# Designing a minibinder against a TNT domain-containing protein

The target is a TNT domain-containing protein from Thermoanaerobacteraceae, possibly a single domain of it.

Target sequence: MTAEKVETTTVKEATSSSSKVASKWLDKNGKYIWPPNDGFECTPVKKVFKPGERFDKYGKEMGRYFTALIGTPFEMRSLPSEYKITKSYNIYEVIEPFEAWEGKISPWFDQPGGGIQYKMPKTIEELINEGYIKKVKTE

Starting binder sequence: NEDDEEEVANFIVLALMAQQEGDTELFKIAMKQLKGKEKLIEKVFEKNKDNEIFRAAKKVVEAALQ

Folding the sequences together gives this model.
């Protein structure tokens, strides 16, 4: 198999899932149409994060939003499929206790949802700078 | 900055996906967002030069920007 043919096959495999969703979820200016209720299926509940707990996040675009229970499968997060390729994957660990909102992720972007997400009390950057969390991994 | 680079990277990959699927509307949206950002596009391709998805996307995007 030539280098060009191998590259084409690998690229098609990596981009094959959910690629058809993007156009119906973008407005004419290329901005995503985000779900209502901050993506929660129902009213979220309070959660107190304790030292040593971890959570993860794809990308930096929602500074307070769309963090999830660590290890949540991508499709349960109801994110645009291209984020799997284009966004960094980040893991954070709690250092000091803080409150957030926790709830089940609604279906959106033709993804099933069903994972557990968090709405943070402030941006991830603020939580880091104020000593509440640390970043432990970026992929 | 890094947020701008991630946004450009996103539209680059969207352009490739649109081309692969024959989705002309998505392709137009992605390319509209990439016009005028050639320096950022070059940065993204250089940072990802060893990534096969971005190598394939480079061919598509550069042809469309001519």
């Amino acid at each position: 198999m030539t280098a060009e043919k191998v590259e084409t096959t690998t690229v098609k495999e990596a981009t094959s899932s959910s690629s058809k969703v993007a156009s119906k979820w973008l407005d004419k200016n290329g901005k995503y149409i985000w779900p209502p209720n901050d993506g929660f299926e129902c009213t979220p509940v309070k959660k107190v994060f304790k030292p040593g707990e971890r959570f993860d996040k794809y990308g930096k675009e929602m500074g307070r939003y769309f963090t999830a229970l660590i290890g949540t499968p991508f499709e349960m997060r109801s994110l645009p499929s291209e984020y799997k390729i284009t966004k960094s994957y980040n893991i954070y660990e709690v250092i000091e206790p803080f409150e957030a909102w926790e709830g089940k992720i609604s279906p959106w972007f033709d993804q099933p949802g069903g994972g557990i997400q968090y709405k943070m009390p402030k941006t991830i950057e603020e939580l880091i700078n104020e000593g509440y969390i640390k970043k432990v991994k970026t992929e | 900055n890094e947020d701008d680079e991630e946004e450009v990277a996103n539209f680059i990959v969207l352009a490739l996906m649109a081309q692969q699927e024959g989705d002309t509307e998505l392709f137009k949206i992605a390319m509209k967002q990439l016009k005028g950002k050639e320096k950022l596009i070059e940065k993204v391709f250089e940072k990802n030069k060893d990534n096969e998805i971005f190598r394939a996307a480079k061919k598509v995007v550069e042809a469309a920007l001519q």

All structures and binding effects described here are predicted by computation, and none has been measured.

## Where helices 1 and 2 meet the target

Step 1 combines D3Y in the binder's first helix with Q33N in its second, and the pair scores above the starting design. D3 only grazes target K60, whereas the tyrosine rests against target K60 and E61. The shorter N33 keeps the hydrogen bond that glutamine makes to the backbone of target N29. Elsewhere, binder E2 settles against target K60, and binder I53 loses contact with target T15. The extra packing may explain the gain, but neither replacement can take the credit alone. Both go into the running best.

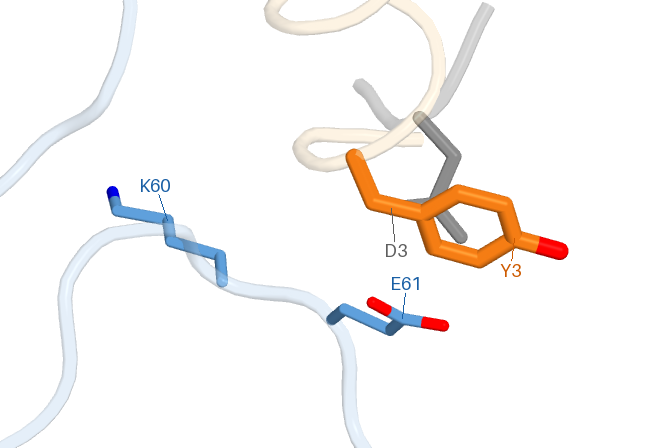
D3Y beside target K60 and E61, with the old side chain in gray, the new one in orange and target residues in blue. In every panel, a dashed line is a polar contact in that particular model; only those that persist from model to model count as bonds in the text.

Step 2, N10F in helix 1, is predicted to be very harmful. Binder N10 hydrogen-bonds to target Y32 and T86 and lies against target Y83. With phenylalanine, the binder cannot be placed reliably, so there are no new contacts to interpret. The ring cannot make those hydrogen bonds and is probably too bulky for the site.

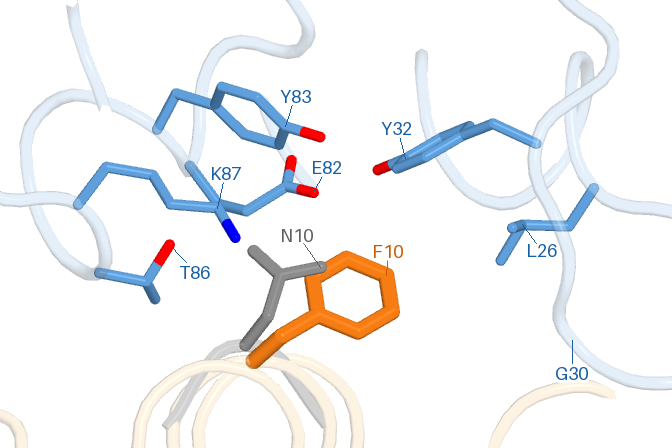
N10F among target residues including Y32, E82, Y83 and T86.

With N33L in helix 2, step 3 scores far below the running best. The asparagine hydrogen-bonds to the backbone of target N29, while the leucine variant has no dependable bound structure. Leucine is similar in size but has no polar group, which suggests that this target loop needs a hydrogen-bonding partner, as either glutamine or asparagine provides.

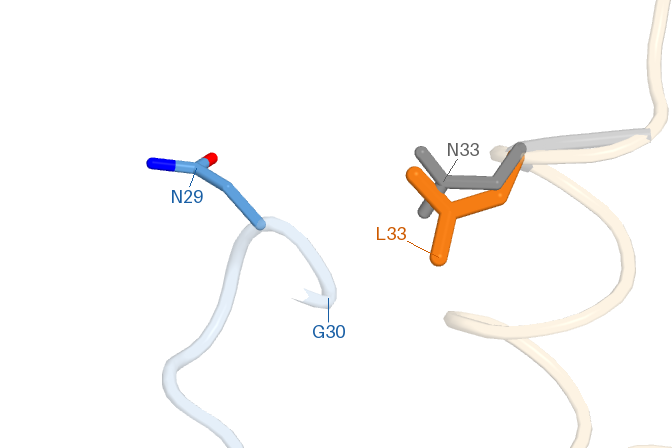
N33L laid onto the earlier design's pose, next to target N29 and G30.

Step 4 makes M17N, further along helix 1, and the prediction is strongly harmful. Methionine stretches across target T15, S18 and S19, and with asparagine the binder's position becomes uncertain. A short polar amide likely cannot cover this surface as a long, flexible, nonpolar side chain does.

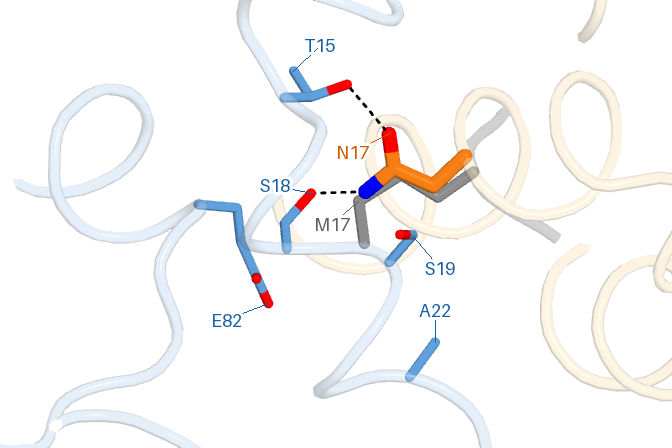
M17N with target T15, S18, S19, A22 and E82.

The helix 1 charge reversal E7K, in step 5, also scores far below the running best. Binder E7 forms a salt bridge with target K87, and the lysine variant yields no trustworthy complex. A reasonable inference is that an attraction has become a repulsion between lysines.

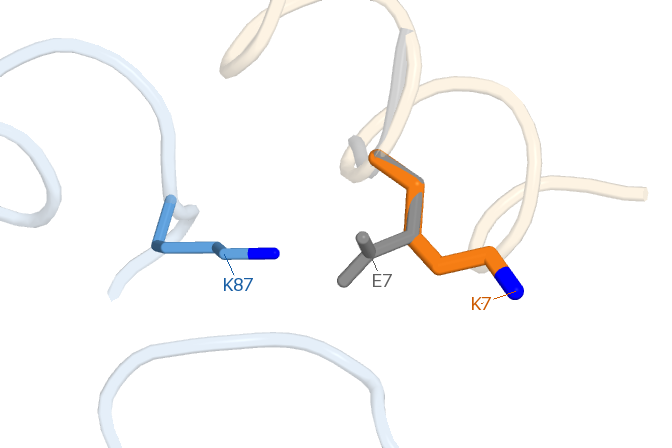
E7K superimposed on the earlier design's pose, beside target K87.

Step 6 tries N10A, which is predicted to be very harmful. A methyl group cannot reproduce the asparagine's hydrogen bonds to target Y32 and T86, and no clear binding arrangement emerges. Since alanine is unlikely to crowd anything, avoiding bulk does not seem to be enough here.

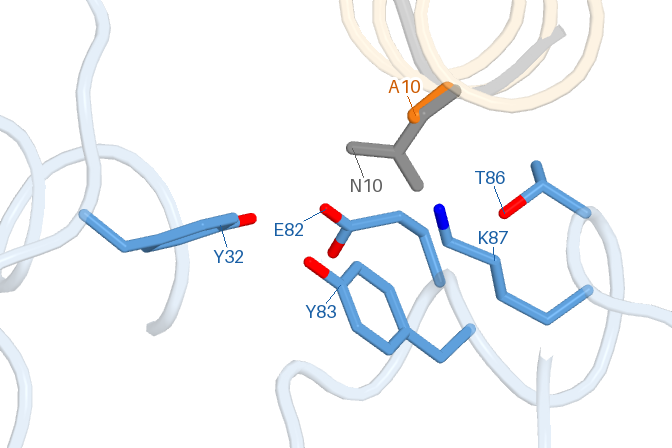
N10A with target Y32, E82, Y83, T86 and K87.

In step 7, Y3R scores far below the running best. The tyrosine lies against target K60 and E61, while the arginine variant cannot be docked with confidence. Bringing a positive charge near target K60 may be the problem, though there are no reliable contacts to confirm it. The running best is still the design from step 1.

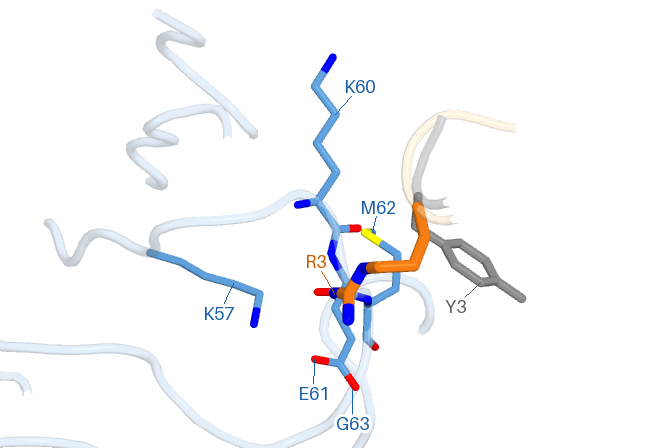
Y3R laid onto the earlier design's pose, near target K57, K60, E61 and M62.

## Helix 1 near target G30, Y32 and T86

Step 8 introduces N10E and is predicted to be harmful. Glutamate keeps a hydrogen bond to target T86 and contact with target Y83, but gives up the bond to target Y32. It also presses against target E82, bringing negative charges together, and binder L14 comes away from target L26. The repulsion plausibly contributes to the drop, while the surviving hydrogen bond may limit the damage.

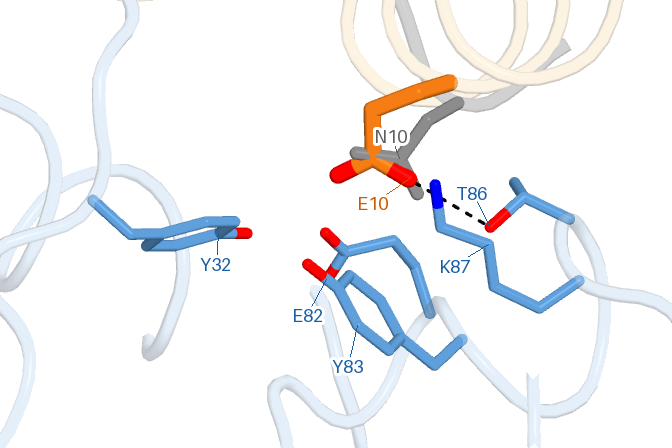
N10E and its target neighbours, including Y32, E82, Y83 and T86.

N10Y, in step 9, scores far below the running best. The asparagine's bonds to target Y32 and T86 give way to a complex too uncertain to read. Tyrosine does offer a hydroxyl, but at the end of a large, rigid ring it is probably out of position for those partners.

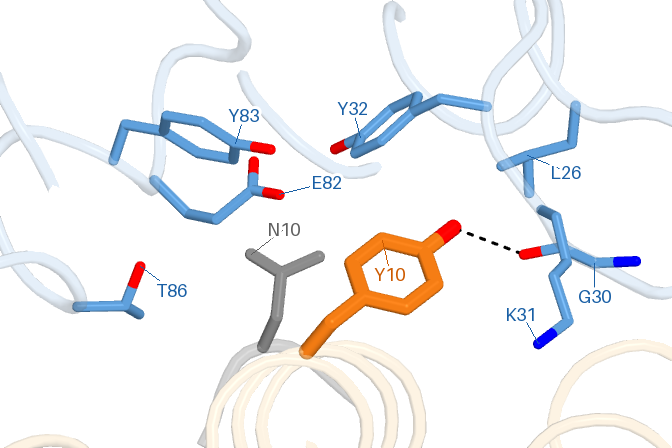
N10Y among target residues including L26, G30, Y32 and T86.

Step 10 is the conservative replacement N10Q, and it is predicted to be very harmful. Glutamine only brushes target G30, Y32, E82, Y83 and T86, making none of the asparagine's hydrogen bonds. Binder E6 also loses its hydrogen bonds to target S88, and binder L14 leaves target L26.

New salt bridges, from binder E6 to target K87 and from binder E7 to target K31, do not make up for this, nor does renewed contact between binder I53 and target T15. The same amide sits one methylene further out, so reach appears to matter as well as chemistry. The running best keeps N10.

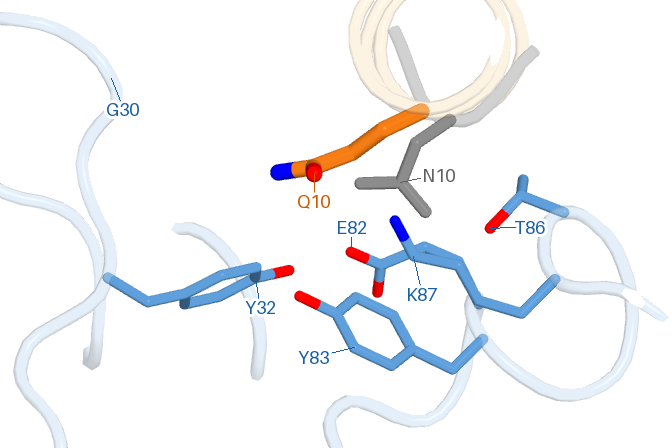
N10Q with target G30, Y32, E82, Y83, T86 and K87.

Step 11 moves one position along to F11Y, which scores far above the running best. Phenylalanine lies against target G30, and tyrosine keeps that contact while adding a hydrogen bond to the glycine's backbone. Binder A9 also gains contact with target T86, and binder I53 with target T15. Glycine leaves its backbone accessible, so a ring tipped with a hydroxyl seems well suited to both covering it and bonding to it. Y11 is carried forward.

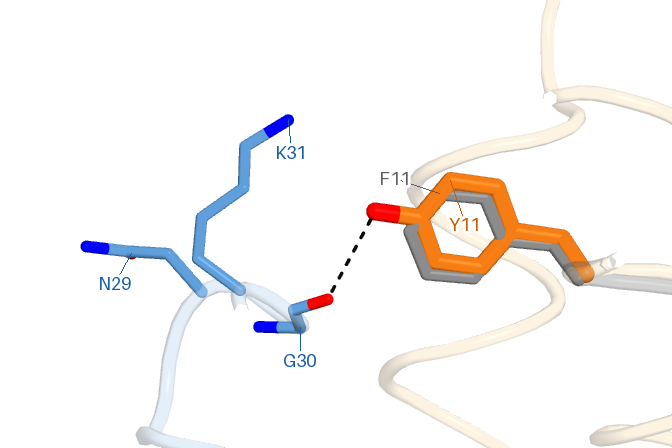
F11Y beside target N29, G30 and K31.

On that background, N10T in step 12 is predicted to be helpful. Threonine keeps the hydrogen bond and packing with target T86. It now rests against target Y32 without bonding to it, and the contact with target Y83 goes. Its short, branched side chain probably holds a polar group at a suitable distance from target T86, and the bond to target Y32 appears dispensable.

Contacts also shift further along the helix, which may contribute to the gain. Binder V13 and M17 pick up target V11, and binder Q20 picks up target T10. Meanwhile, binder M17 and Q20 release target T15, and binder I29 leaves target K28. N10T joins the running best.

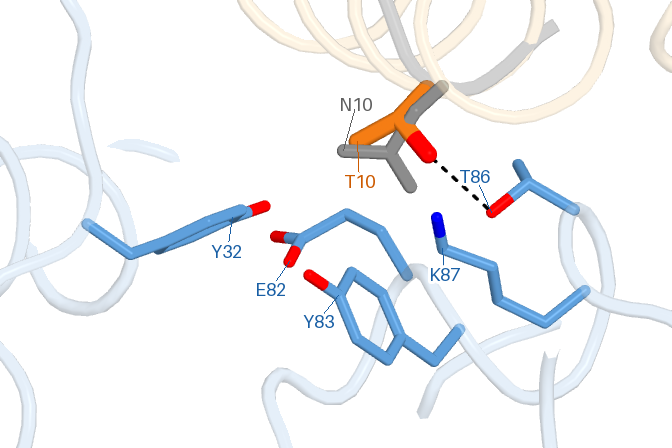
N10T with target Y32, E82, Y83, T86 and K87.

Step 13, A9M, scores about level with the running best. Alanine and methionine both sit against target T86, and the longer side chain finds no additional partner. The extra bulk seems to be tolerated without being useful, and A9 stays.

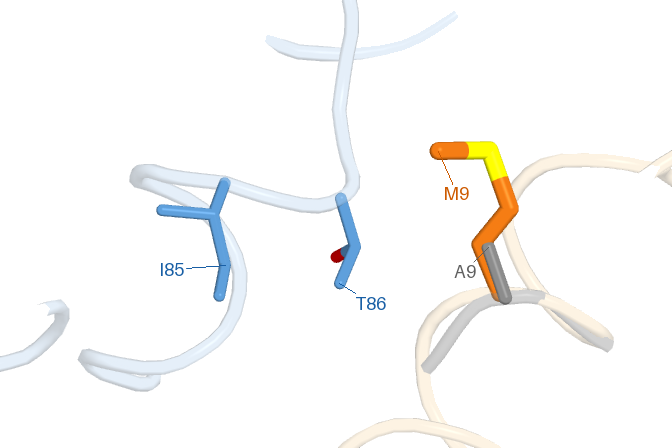
A9M next to target I85 and T86.

## The binder's N-terminal end and the flanks of the interface

In step 14, Y3L is predicted to be harmless, with no real gain. In the current running best, Y3 only skims target K60, M62 and R64, and leucine makes no lasting contact. An aromatic ring is apparently unnecessary here at this stage, which fits the idea that arginine's trouble comes from its charge. Y3 is retained.

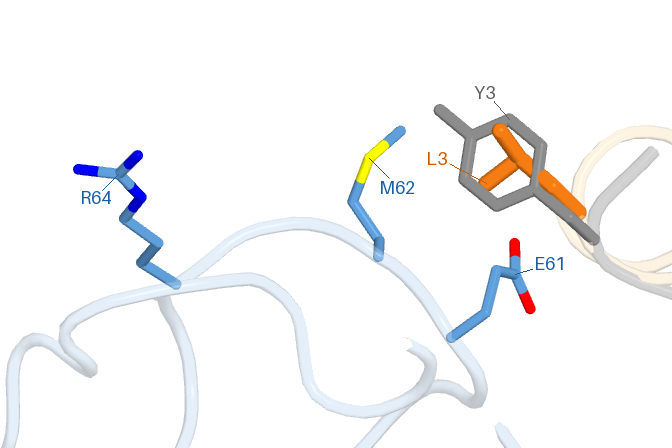
Y3L near target E61, M62 and R64.

Step 15 removes a charge with E7Q and scores below the running best. Both side chains make only glancing contact with target K87, so the local contacts do not explain the loss. Further away, binder M17 trades target V11 and S19 for S17, and binder V13 loses target V11, while binder I53 and A56 gain target T15 and V11 respectively. Taken with E7K, the result suggests that a negative charge near target K87 is useful even without a steady salt bridge. E7 stays.

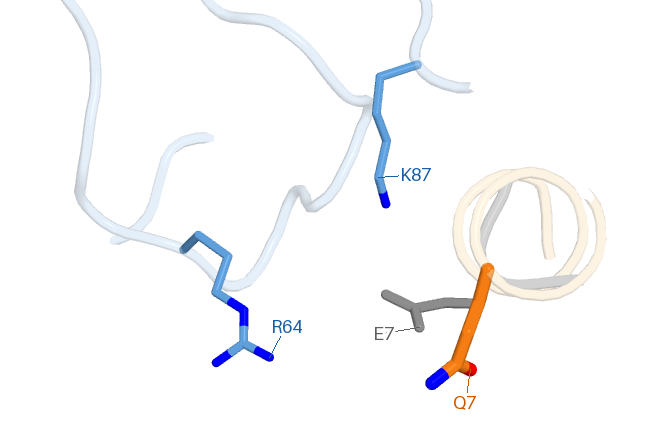
E7Q with target R64 and K87.

I12L, the helix 1 replacement in step 16, comes out as harmless in the prediction, leaving the score about unchanged. Neither isomer holds a contact with the target, and the only addition is binder E52 resting against target T9. Swapping similar nonpolar residues away from the contact surface seems to matter little, and I12 is kept.

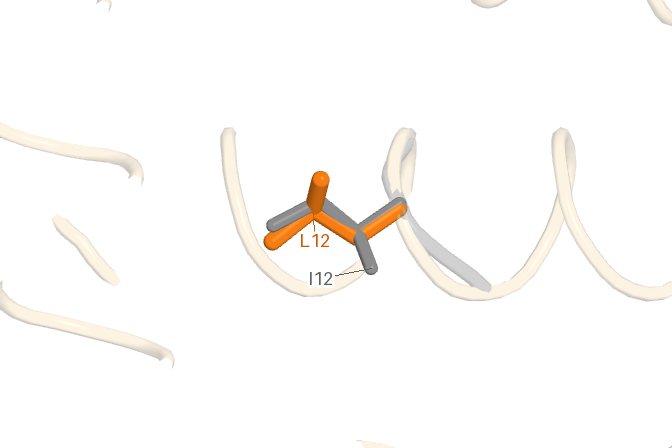
I12L, with no target residue close enough to be drawn.

Step 17 places L26Y in the binder's helix 2 and is predicted to be harmful. Leucine sits against target S19, whereas tyrosine reaches target V21 and the target's own L26. Binder M17 moves off target S18, S19 and E82 and onto V21. Binder E21 gains contact with target K20 and a hydrogen bond to the backbone of target V21. The larger ring seems to rearrange this patch, with the new contacts failing to repay those lost around target S19. The leucine remains.

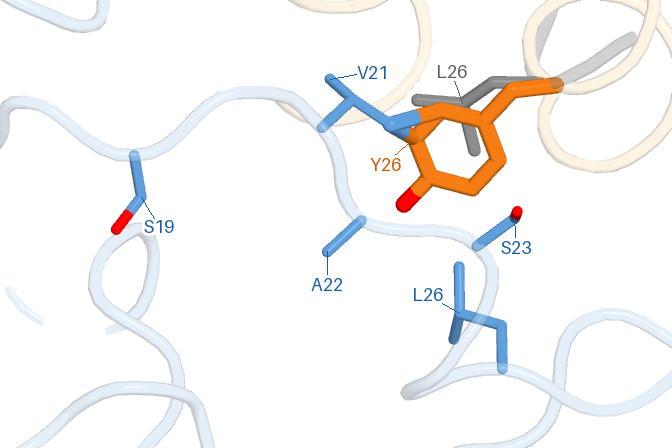
Binder L26Y with target S19, V21, A22, S23 and L26.

With E2D at the start of helix 1, step 18 scores about the same as the running best. Glutamate lies against target K60 and forms a salt bridge with it, while the shorter aspartate has no persistent partner. Binder E6 gains contact with target G59. That salt bridge may be worth little, as is common for exposed ion pairs, and the replacement is not adopted.

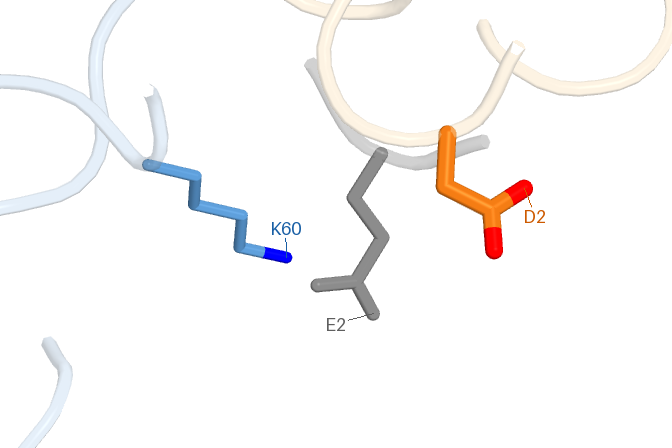
E2D beside target K60.

## The interface as a whole

The overall best is the design from step 12, carrying D3Y, N10T, F11Y and Q33N. It scores far above the starting design, and its interface is predicted with confidence.

Final binder sequence: NEYDEEEVATYIVLALMAQQEGDTELFKIAMKNLKGKEKLIEKVFEKNKDNEIFRAAKKVVEAALQ

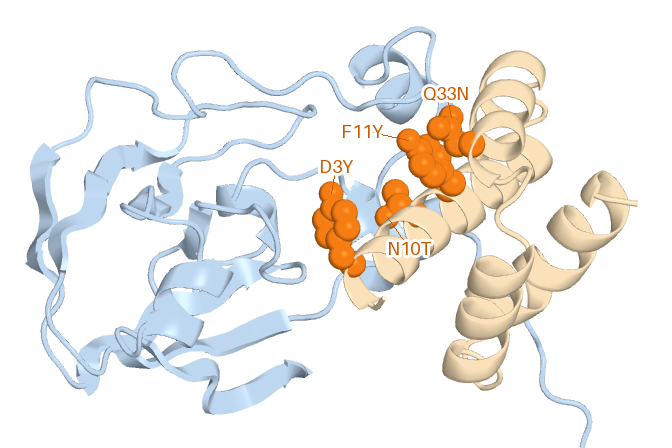
The whole final complex, with the target in pale blue, the binder in pale orange and side chains that differ from the start as orange spheres.

The predictions favor an interface carried mainly by helix 1, with closely fitted polar contacts at binder positions 10 and 11. Position 10 does best with a short side chain that hydrogen-bonds to target T86, threonine ahead of asparagine. Position 11 prefers tyrosine to phenylalanine, apparently because it can bond to the backbone of target G30 as well as cover it.

Around these, the predictions favor a long nonpolar methionine at binder position 17 and leucine at 26, both against target S19, along with an acid at 7 near target K87 and an amide at 33 for the backbone of target N29. Binder E6, V13, L14, Q20 and E21, and E52 and I53 in helix 4, add further modelled contacts, but their preferences are untested. Binder positions 2, 3, 9 and 12 each tolerate an alternative with little predicted change.

The replacements to avoid, according to the predictions, are alanine, aromatic rings or longer polar side chains at binder position 10, a positive charge at 3 or 7, and loss of the negative charge at 7. They likewise disfavor a short polar residue at 17, a bulky ring at 26, and a side chain at 33 that cannot hydrogen-bond.